# Fitting a minibinder to an NLP/P60 protein

This site poses a problem of mixed chemistry: aromatic and aliphatic side chains lie beside charged groups and exposed backbone. A binder has to cover the greasy parts without stranding polar atoms away from water.

The target is an NLP/P60 protein from Aurantimonas sp. 22II-16-19i, possibly a single domain of it: MSAVTLPTSPRWTARYVGLRFRPHGRDRNGVDCWGLHRLVLADECSIAVPSYADAYVSHAEAAEIAAVLDSQRAAEPWLPVEPGRERMFDMAVFLDGTIAGHVATVVVPGEMLHVSAHHPARVEPYNTGEWQPRFLGFHRHRLLAALGGSR

The starting binder has 75 residues and three helices: DEDDEDFGGMPLMMMIIFIRALLNKIRRVKPEKAAEANAIEAELDRVAADPSLSDEEKARKIRRLIRRGVKIYRQ

A model of the two together, with the target as the first chain:
Amino acid sequence: MSAVTLPTSPRWTARYVGLRFRPHGRDRNGVDCWGLHRLVLADECSIAVPSYADAYVSHAEAAEIAAVLDSQRAAEPWLPVEPGRERMFDMAVFLDGTIAGHVATVVVPGEMLHVSAHHPARVEPYNTGEWQPRFLGFHRHRLLAALGGSR
Amino acid sequence: DEDDEDFGGMPLMMMIIFIRALLNKIRRVKPEKAAEANAIEAELDRVAADPSLSDEEKARKIRRLIRRGVKIYRQ
């Protein structure tokens, strides 16, 4: 007996709907799109996504961390997932304007949890409406793939 | 209008994820531009693996690659 048990229903989203947007926000008092995805993976999946680049402390420490990440680059923690094979907790990636990106968390096929500057965290479709034409692809954390058991 | 150089809230890894997703999208929906997407990704891989570049230098170079990819995507 061991593995973390992932939620099997979308009821977990209720803990996040209504969270306020805050640039660079990383906790429940305010999140940006990346912060919300990280918070969900941490709280629902027990997956801590490293943020060493976000909290640069010193050049030596950053170089050591970057070297560890580079040595594992061939096995990057984020695996691309073909549209149609996405599942709960996958990252949906969007192009938002010029060179900015936007990310969301897949809830069920067709629906995502995300937050943006003008709207608090909410569940809405990614396969229709304003986000559909901006959609670029899905990614899955390697630990989620491992917990899925099959592939 | 603003050229936001602040990557403190978005790690370099996320910038790489964004451009890889963009290039995959180009190959999927504009297969006639796949060679251009492949060229951008080859340069991305060289930049990301270059130990002589700081994270800041990598971010600047990758941002330029993103702009190239967006231009191709919108043509």
């Amino acid at each position: 007996m061991s593995a973390v048990t992932l939620p099997t229903s979308p009821r977990w989203t209720a803990r996040y709907v209504g969270l306020r947007f805050r640039p660079h926000g990383r906790d429940r008092n305010g999140v940006d799109c990346w912060g919300l995805h990280r918070l969900v993976l941490a709280d629902e999946c027990s997956i801590a996504v490293p943020s060493y680049a976000d909290a640069y402390v010193s050049h030596a420490e950053a170089a050591e961390i970057a070297a560890v990440l580079d040595s594992q680059r061939a096995a990057e923690p984020w695996l691309p997932v073909e549209p149609g094979r996405e599942r709960m907790f996958d990252m949906a990636v969007f192009l938002d304007g010029t060179i900015a990106g936007h990310v969301a968390t897949v809830v069920v096929p067709g629906e995502m949890l995300h937050v943006s500057a003008h709207h608090p965290a909410r569940v809405e479709p990614y396969n229709t409406g304003e986000w559909q034409p901006r959609f670029l692809g899905f990614h899955r954390h390697r630990l989620l793939a491992a917990l899925g058991g099959s592939r | 209008d603003e050229d936001d150089e602040d990557f403190g809230g978005m790690p370099l890894m996320m910038m790489i994820i964004f451009i890889r997703a963009l290039l995959n999208k180009i190959r999927r929906v504009k297969p006639e531009k796949a060679a251009e997407a492949n060229a951008i990704e080859a340069e991305l891989d060289r930049v990301a693996a270059d130990p002589s570049l700081s994270d800041e230098e990598k971010a600047r170079k990758i941002r330029r690659l993103i702009r190239r990819g967006v231009k191709i995507y919108r043509q």

All structures and binding effects here are computed, and only experiments could confirm them. Each round swaps binder residues in the working design, the best one so far.

## Round 1: A to E at position 21

A21, in the binder's first helix, rests against the target's V93. Does glutamate here hurt predicted binding?

Yes, it does. E21 hydrogen-bonds to the target's H139, but the binder shifts and its R20 loses a salt bridge to the target's E76. A long, charged side chain probably fits poorly against valine. A21 stays.

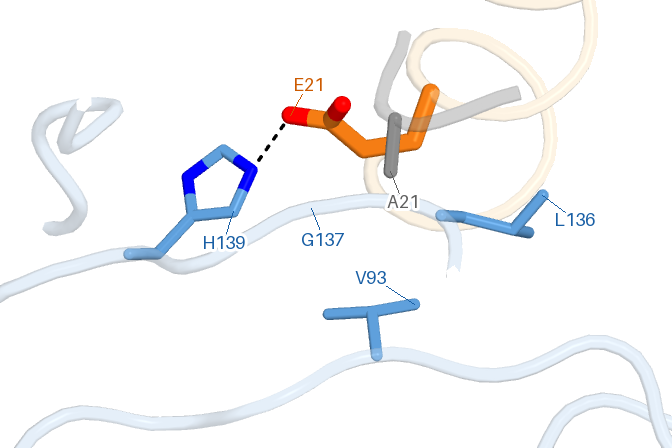
A to E at position 21 near target V93 and H139, with the old side chain gray, the new one orange and target residues blue. Throughout, dashed lines are the polar contacts of just the one model drawn; the text goes by what most predictions agree on, which may be fewer bonds.

## Round 2: I to L at position 66

I66, in the third helix, only grazes the target's I99. Is the leucine variant predicted to bind worse than the working design?

No, it is equivalent. L66 finds no lasting partner, and the binder shifts and sheds some packing elsewhere, so the original touch seems dispensable. I66 is retained.

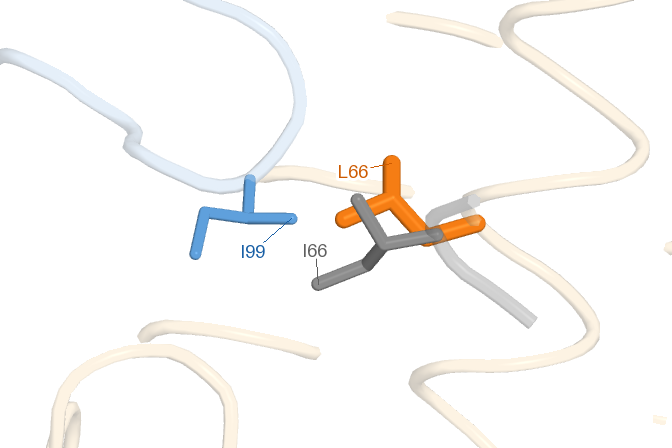
I to L at position 66, with target I99.

## Round 3: I to L at position 17

I17, in the first helix, lies against the target's W78, M91 and H139. What is the predicted outcome of leucine here?

No meaningful shift. L17 meets the same residues, suggesting that this patch accepts either shape of a medium-sized hydrophobic side chain. The swap is not adopted.

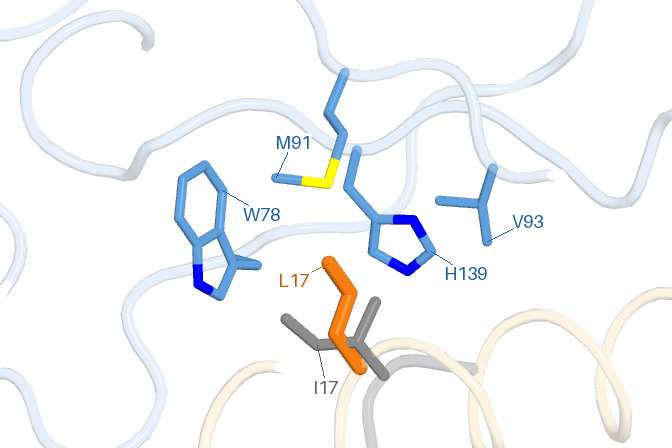
I to L at position 17, with target W78, M91 and H139.

## Round 4: M to H at position 14

M14, in the first helix, contacts the target's W34 and V103. Does histidine hurt modelled binding?

No, it helps. H14 keeps both partners, while the binder's M13 and I17 now also reach W34, and its F18 reaches the target's I99. A flat, rigid ring may seat the helix against tryptophan better than flexible methionine does. H14 joins the working design.

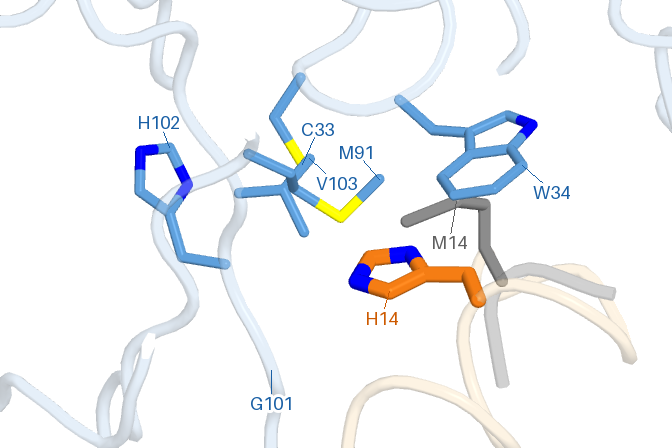
M to H at position 14, with target W34, H102 and V103.

## Round 5: V to M at position 70

V70, in the third helix, touches the target's I99. Is the methionine variant expected to bind worse?

No, about equally. M70 reaches the target's L95 instead, and the binder's Y73 loses the target's L136. This looks like an even trade of hydrophobic contacts, and V70 remains.

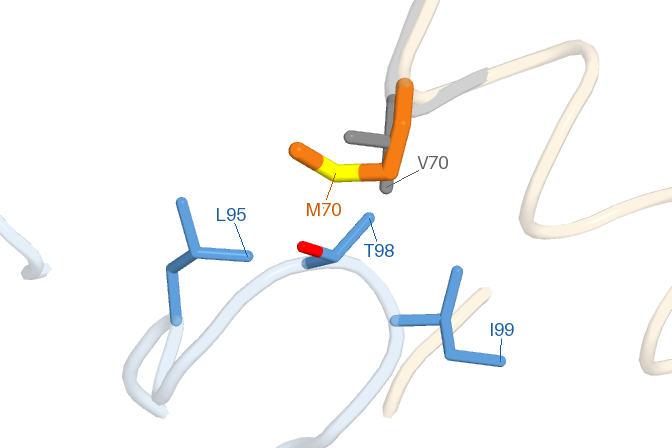
V to M at position 70, with target L95 and I99.

## Round 6: P to S at 11, H to M at 14, I to A at 16, D to L at 55

The binder's loop residue P11 lies on the target's W34 and Y52, and H14 on W34 and V103. I16 brushes the target's E76, while D55, in the third helix, has no regular partner. What do these swaps do to predicted binding?

They reduce it. S11 loses its hold, though M14 keeps histidine's partners. The binder shifts, bringing A16 onto the target's V68 and L69 and L55 onto its V57, and breaking the salt bridge from binder R20. Undoing round 4 plausibly contributes, but the blame cannot be divided. None is kept.

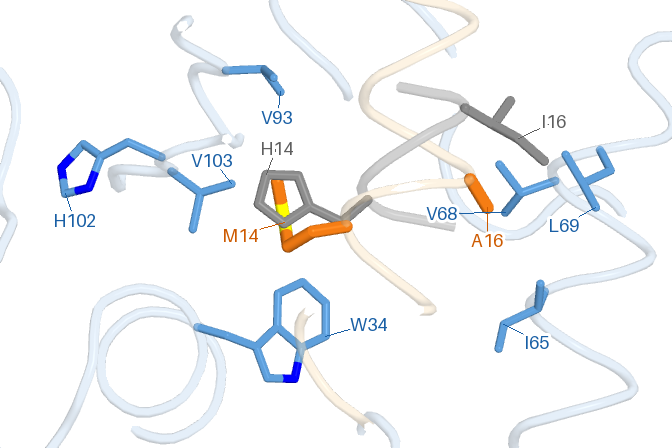
H to M at position 14 and I to A at position 16, with target W34, V68, L69 and V103.

## Round 7: M to W at 13, I to A at 16, K to M at 25, D to E at 55

The binder's M13 spans the target's W34, Y52, P77 and W78. K25, further along the first helix, lies on target L136 and hydrogen-bonds to the backbone of target F135. I16 skims target E76, and D55 is free. Does this set hurt computed binding?

Yes, severely. W13 trades P77 and W78 for the target's I65, and M25 still packs but has no side-chain hydrogen bond to offer. A16 meets target L69 and E55 meets target A62. Again the binder moves and R20 loses its salt bridge. Tryptophan's bulk could be responsible, as could the alanine shared with round 6. The set is dropped.

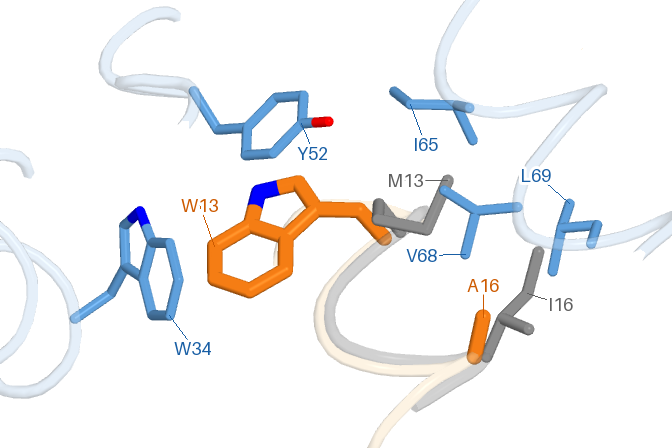
M to W at position 13 and I to A at position 16 near target W34, Y52, I65 and L69, with the old binder laid onto the new pose.

## Round 8: I to E at 17, F to L at 18, N to V at 24, K to R at 58

The binder's I17 sits among the target's W34, W78, M91 and H139, and F18 among its L95, I99, A100, G101 and L136. N24 hardly reaches target P80, and K58 has no stable contact. Is this variant predicted to bind worse?

Yes, far worse, and it cannot be placed on the target with confidence. Burying a charge at position 17 is the likeliest cause, though shrinking F18 or the other swaps may contribute. All are discarded.

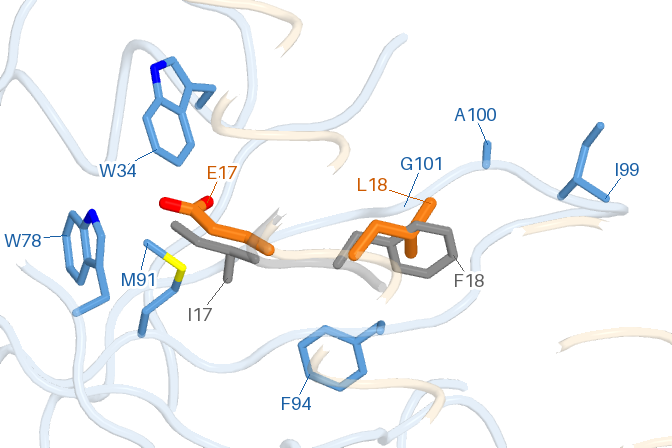
F to L at position 18 and I to E at position 17 near target W34, W78, M91 and I99, with the variant laid onto the earlier design's pose.

## Round 9: R to E at position 20

R20, in the first helix, forms a salt bridge with the target's E76. What is the predicted outcome of reversing its charge?

A large reduction. E20 puts a negative charge beside E76, so attraction presumably becomes repulsion. Because this swap comes alone, it shows clearly that the position matters. R20 stays.

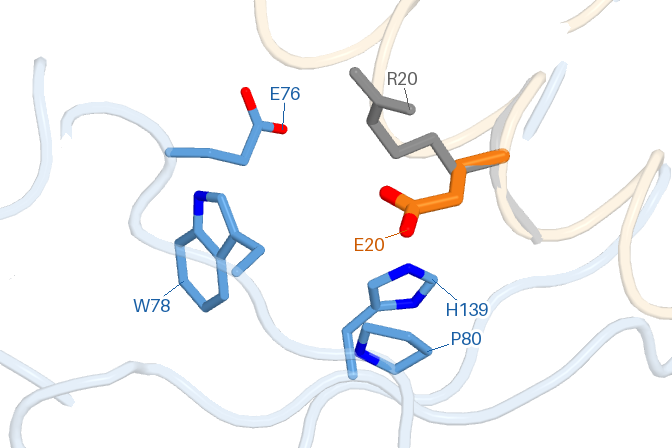
R to E at position 20, with target E76, W78 and P80.

## Round 10: D to L at position 55

The binder's D55 makes no lasting contact with the target. Does leucine, on its own, hurt predicted binding?

No, it helps. L55 settles on the target's A62. In the binder's second helix, A48 gains target L69 and D45 forms a salt bridge with target R73, although binder F18 loses some packing. Leucine likely extends the hydrophobic interface where aspartate could not. L55 is carried forward, a reminder that a losing set like round 6 can contain a useful swap.

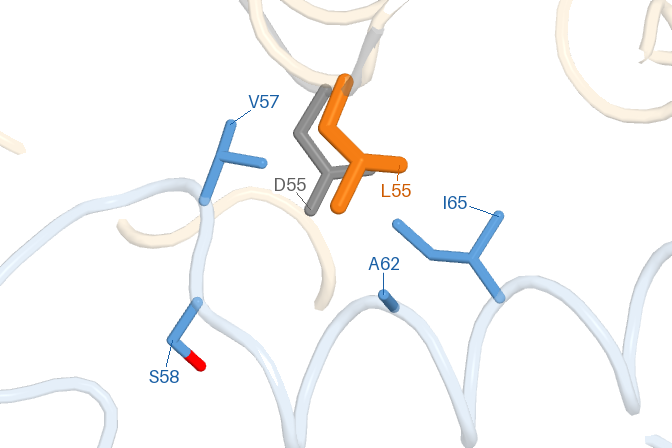
D to L at position 55 near target V57, A62 and I65, with the old binder laid onto the new pose.

## Round 11: F to L at 7, P to V at 11, L to W at 22, E to H at 41

The binder's F7 touches target I99, P11 covers target W34 and Y52, and L22 meets target L136. E41, in the second helix, pairs with target R73. Is this variant expected to bind worse?

Yes, much worse. L7 keeps I99 and W22 adds target L95, but V11 lets go of W34. H41 loses R73, as does the binder's D45. The lost salt bridges and tryptophan contact may both matter, though neither is isolated. The working design stands.

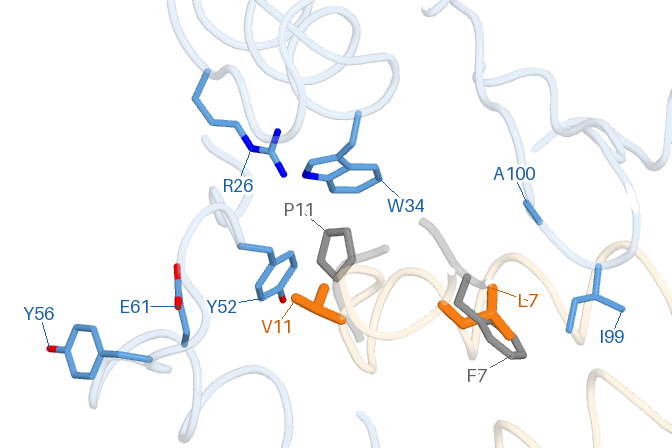
P to V at position 11 and F to L at position 7, with target W34, Y52 and I99.

## Round 12: P to N at 11, M to Q at 15, L to F at 44, R to Q at 74

The binder's P11 rests on target W34 and Y52, while M15 and L44 have no steady partners. R74 lies on target L95 and hydrogen-bonds to the backbone of target G97 and T98. What is the modelled outcome of these swaps?

An improvement. N11 keeps both aromatic partners, Q15 stays free, and F44 grazes target L69. Q74 retains L95 and the G97 bond. The binder's G8 gains a backbone-to-backbone hydrogen bond with target G101, and its H14 adds target G101 and H102. Replacing proline may let the loop settle closer, but no swap earns sole credit. All enter the working design.

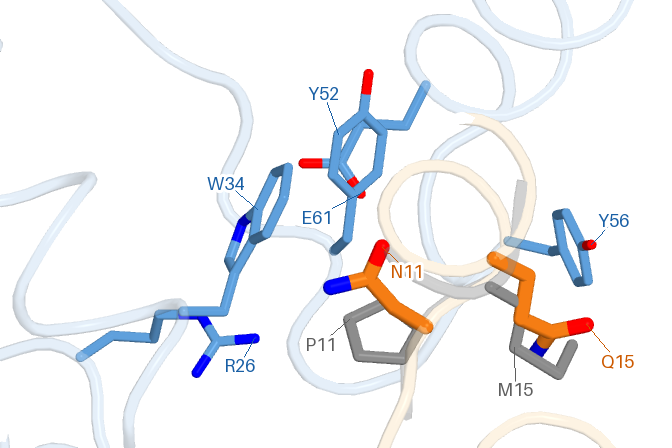
P to N at position 11 and M to Q at position 15, with target W34, Y52 and Y56.

## Round 13: E to H at 5, E to D at 41, D to N at 45, R to I at 67

The binder's E5 leans on target Y56, E41 and D45 pair with target R73, and R67 brushes target I99. Do these swaps hurt predicted binding?

No, it is essentially unchanged. H5 only skims target D54, and I67 skims I99. D41 preserves a salt bridge to R73 and N45 hydrogen-bonds to it, which may be enough to satisfy that arginine. The swaps are set aside.

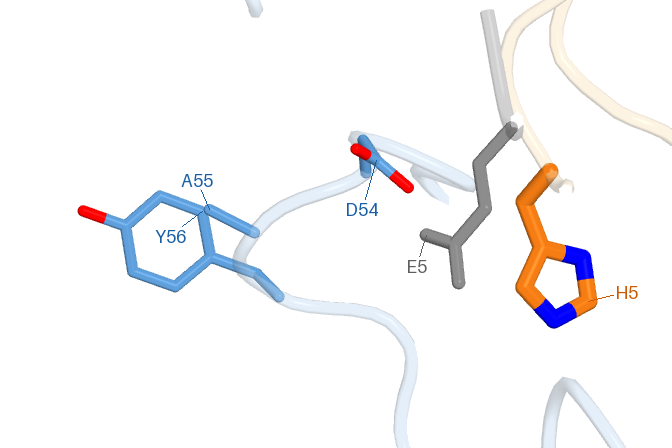
E to H at position 5, with target D54, A55 and Y56.

## Round 14: E to Q at 5, L to M at 12, R to Y at 28, R to V at 67

The binder's E5, L12 and R28 contact the target's Y56, I65 and P83 respectively, and R67 lightly touches its I99. Is this variant computed to bind worse?

No, it is equivalent. Q5 and Y28 lose their partners, while M12 keeps I65 and V67 packs against I99. These positions seem tolerant, although gains and losses could be cancelling. Nothing is carried forward.

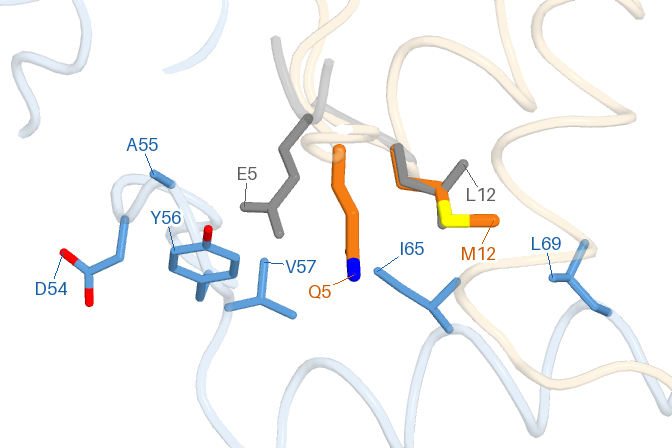
L to M at position 12 and E to Q at position 5, with target Y56, I65 and L69.

## Round 15: E to A at position 5

E5, in the binder's opening loop, lies against the target's Y56. What is the predicted outcome of trimming it to alanine?

No real change. A5 touches target A55 instead, and the binder's K58 loses a salt bridge to target D70. Neither original contact appears essential. E5 remains.

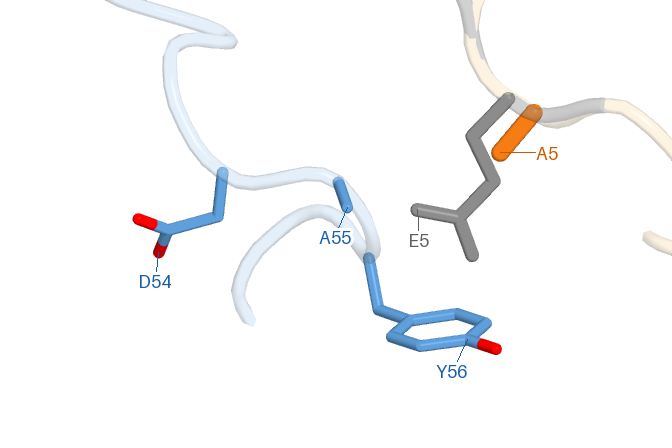
E to A at position 5, with target A55 and Y56.

## Round 16: E to R at 5, N to M at 11, M to L at 13, R to K at 28

The binder's E5 meets target Y56, and R28 meets target P83. N11 and M13 share target W34 and Y52, with M13 extending to target P77 and W78. Does this set hurt expected binding?

Yes, it does. R5 has no partner, M11 only grazes target A100, and L13 keeps just Y52. The binder's G8 loses its backbone bond. K28 gains a salt bridge with target E82, but the loosening around W34 probably outweighs it. The set is rejected.

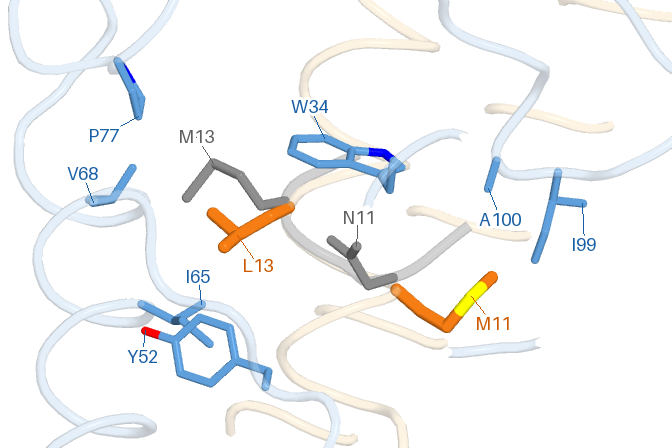
M to L at position 13 and N to M at position 11, with target W34, Y52, P77 and A100.

## Round 17: I to V at position 16

The binder's I16 now packs against the target's L69. Is the valine variant predicted to bind worse?

No, about the same. V16 only brushes target L69 and E76, while the binder's M13 and L55 pick up packing that may compensate. I16 stays.

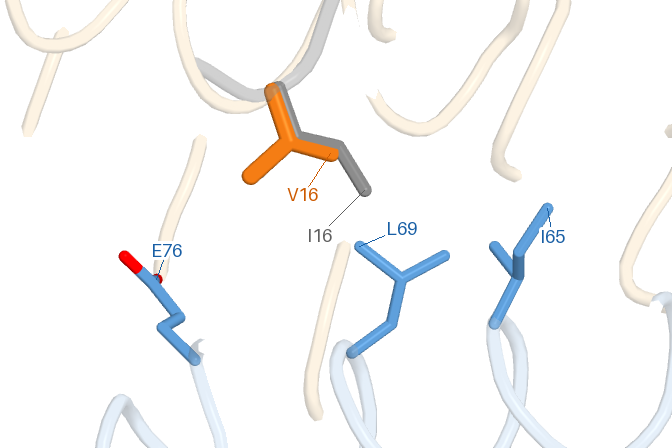
I to V at position 16, with target I65, L69 and E76.

## The final design

The best design is the one from round 12: DEDDEDFGGMNLMHQIIFIRALLNKIRRVKPEKAAEANAIEAEFDRVAADPSLSLEEKARKIRRLIRRGVKIYQQ

It differs from the start by N11, H14, Q15, F44, L55 and Q74. Its interface is modelled with confidence, and it is predicted to bind far better than the starting binder.

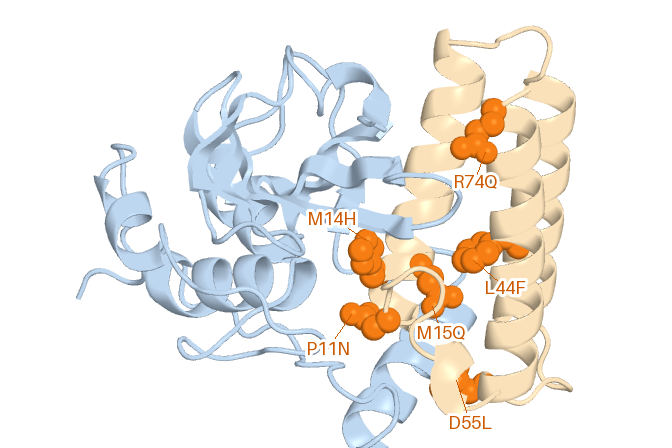
The whole final complex, with the target pale blue, the binder pale orange and side chains that differ from the start as orange spheres.

## What this target wants

The predictions favor a first helix fitted closely to the target's W34 and neighboring strands. On the binder, that means histidine over methionine at 14, isoleucine or leucine at 17, and small alanine over glutamate at 21. M13 and F18 are worth keeping, though their replacements fare badly only in company. At 11, asparagine and proline hold target W34, whereas serine, valine and methionine lose it within losing sets.

Around this core, the models favor arginine at binder position 20 facing target E76, leucine at 55 against target A62 and, less certainly, acidic or polar partners at 41 and 45 for target R73. Binder positions 5, 66, 67 and 70 look more forgiving.

The predictions argue against acidic side chains at binder positions 20 and 21, and probably 17. They also warn against changes that pull the binder off the target's W34, even when new contacts appear elsewhere.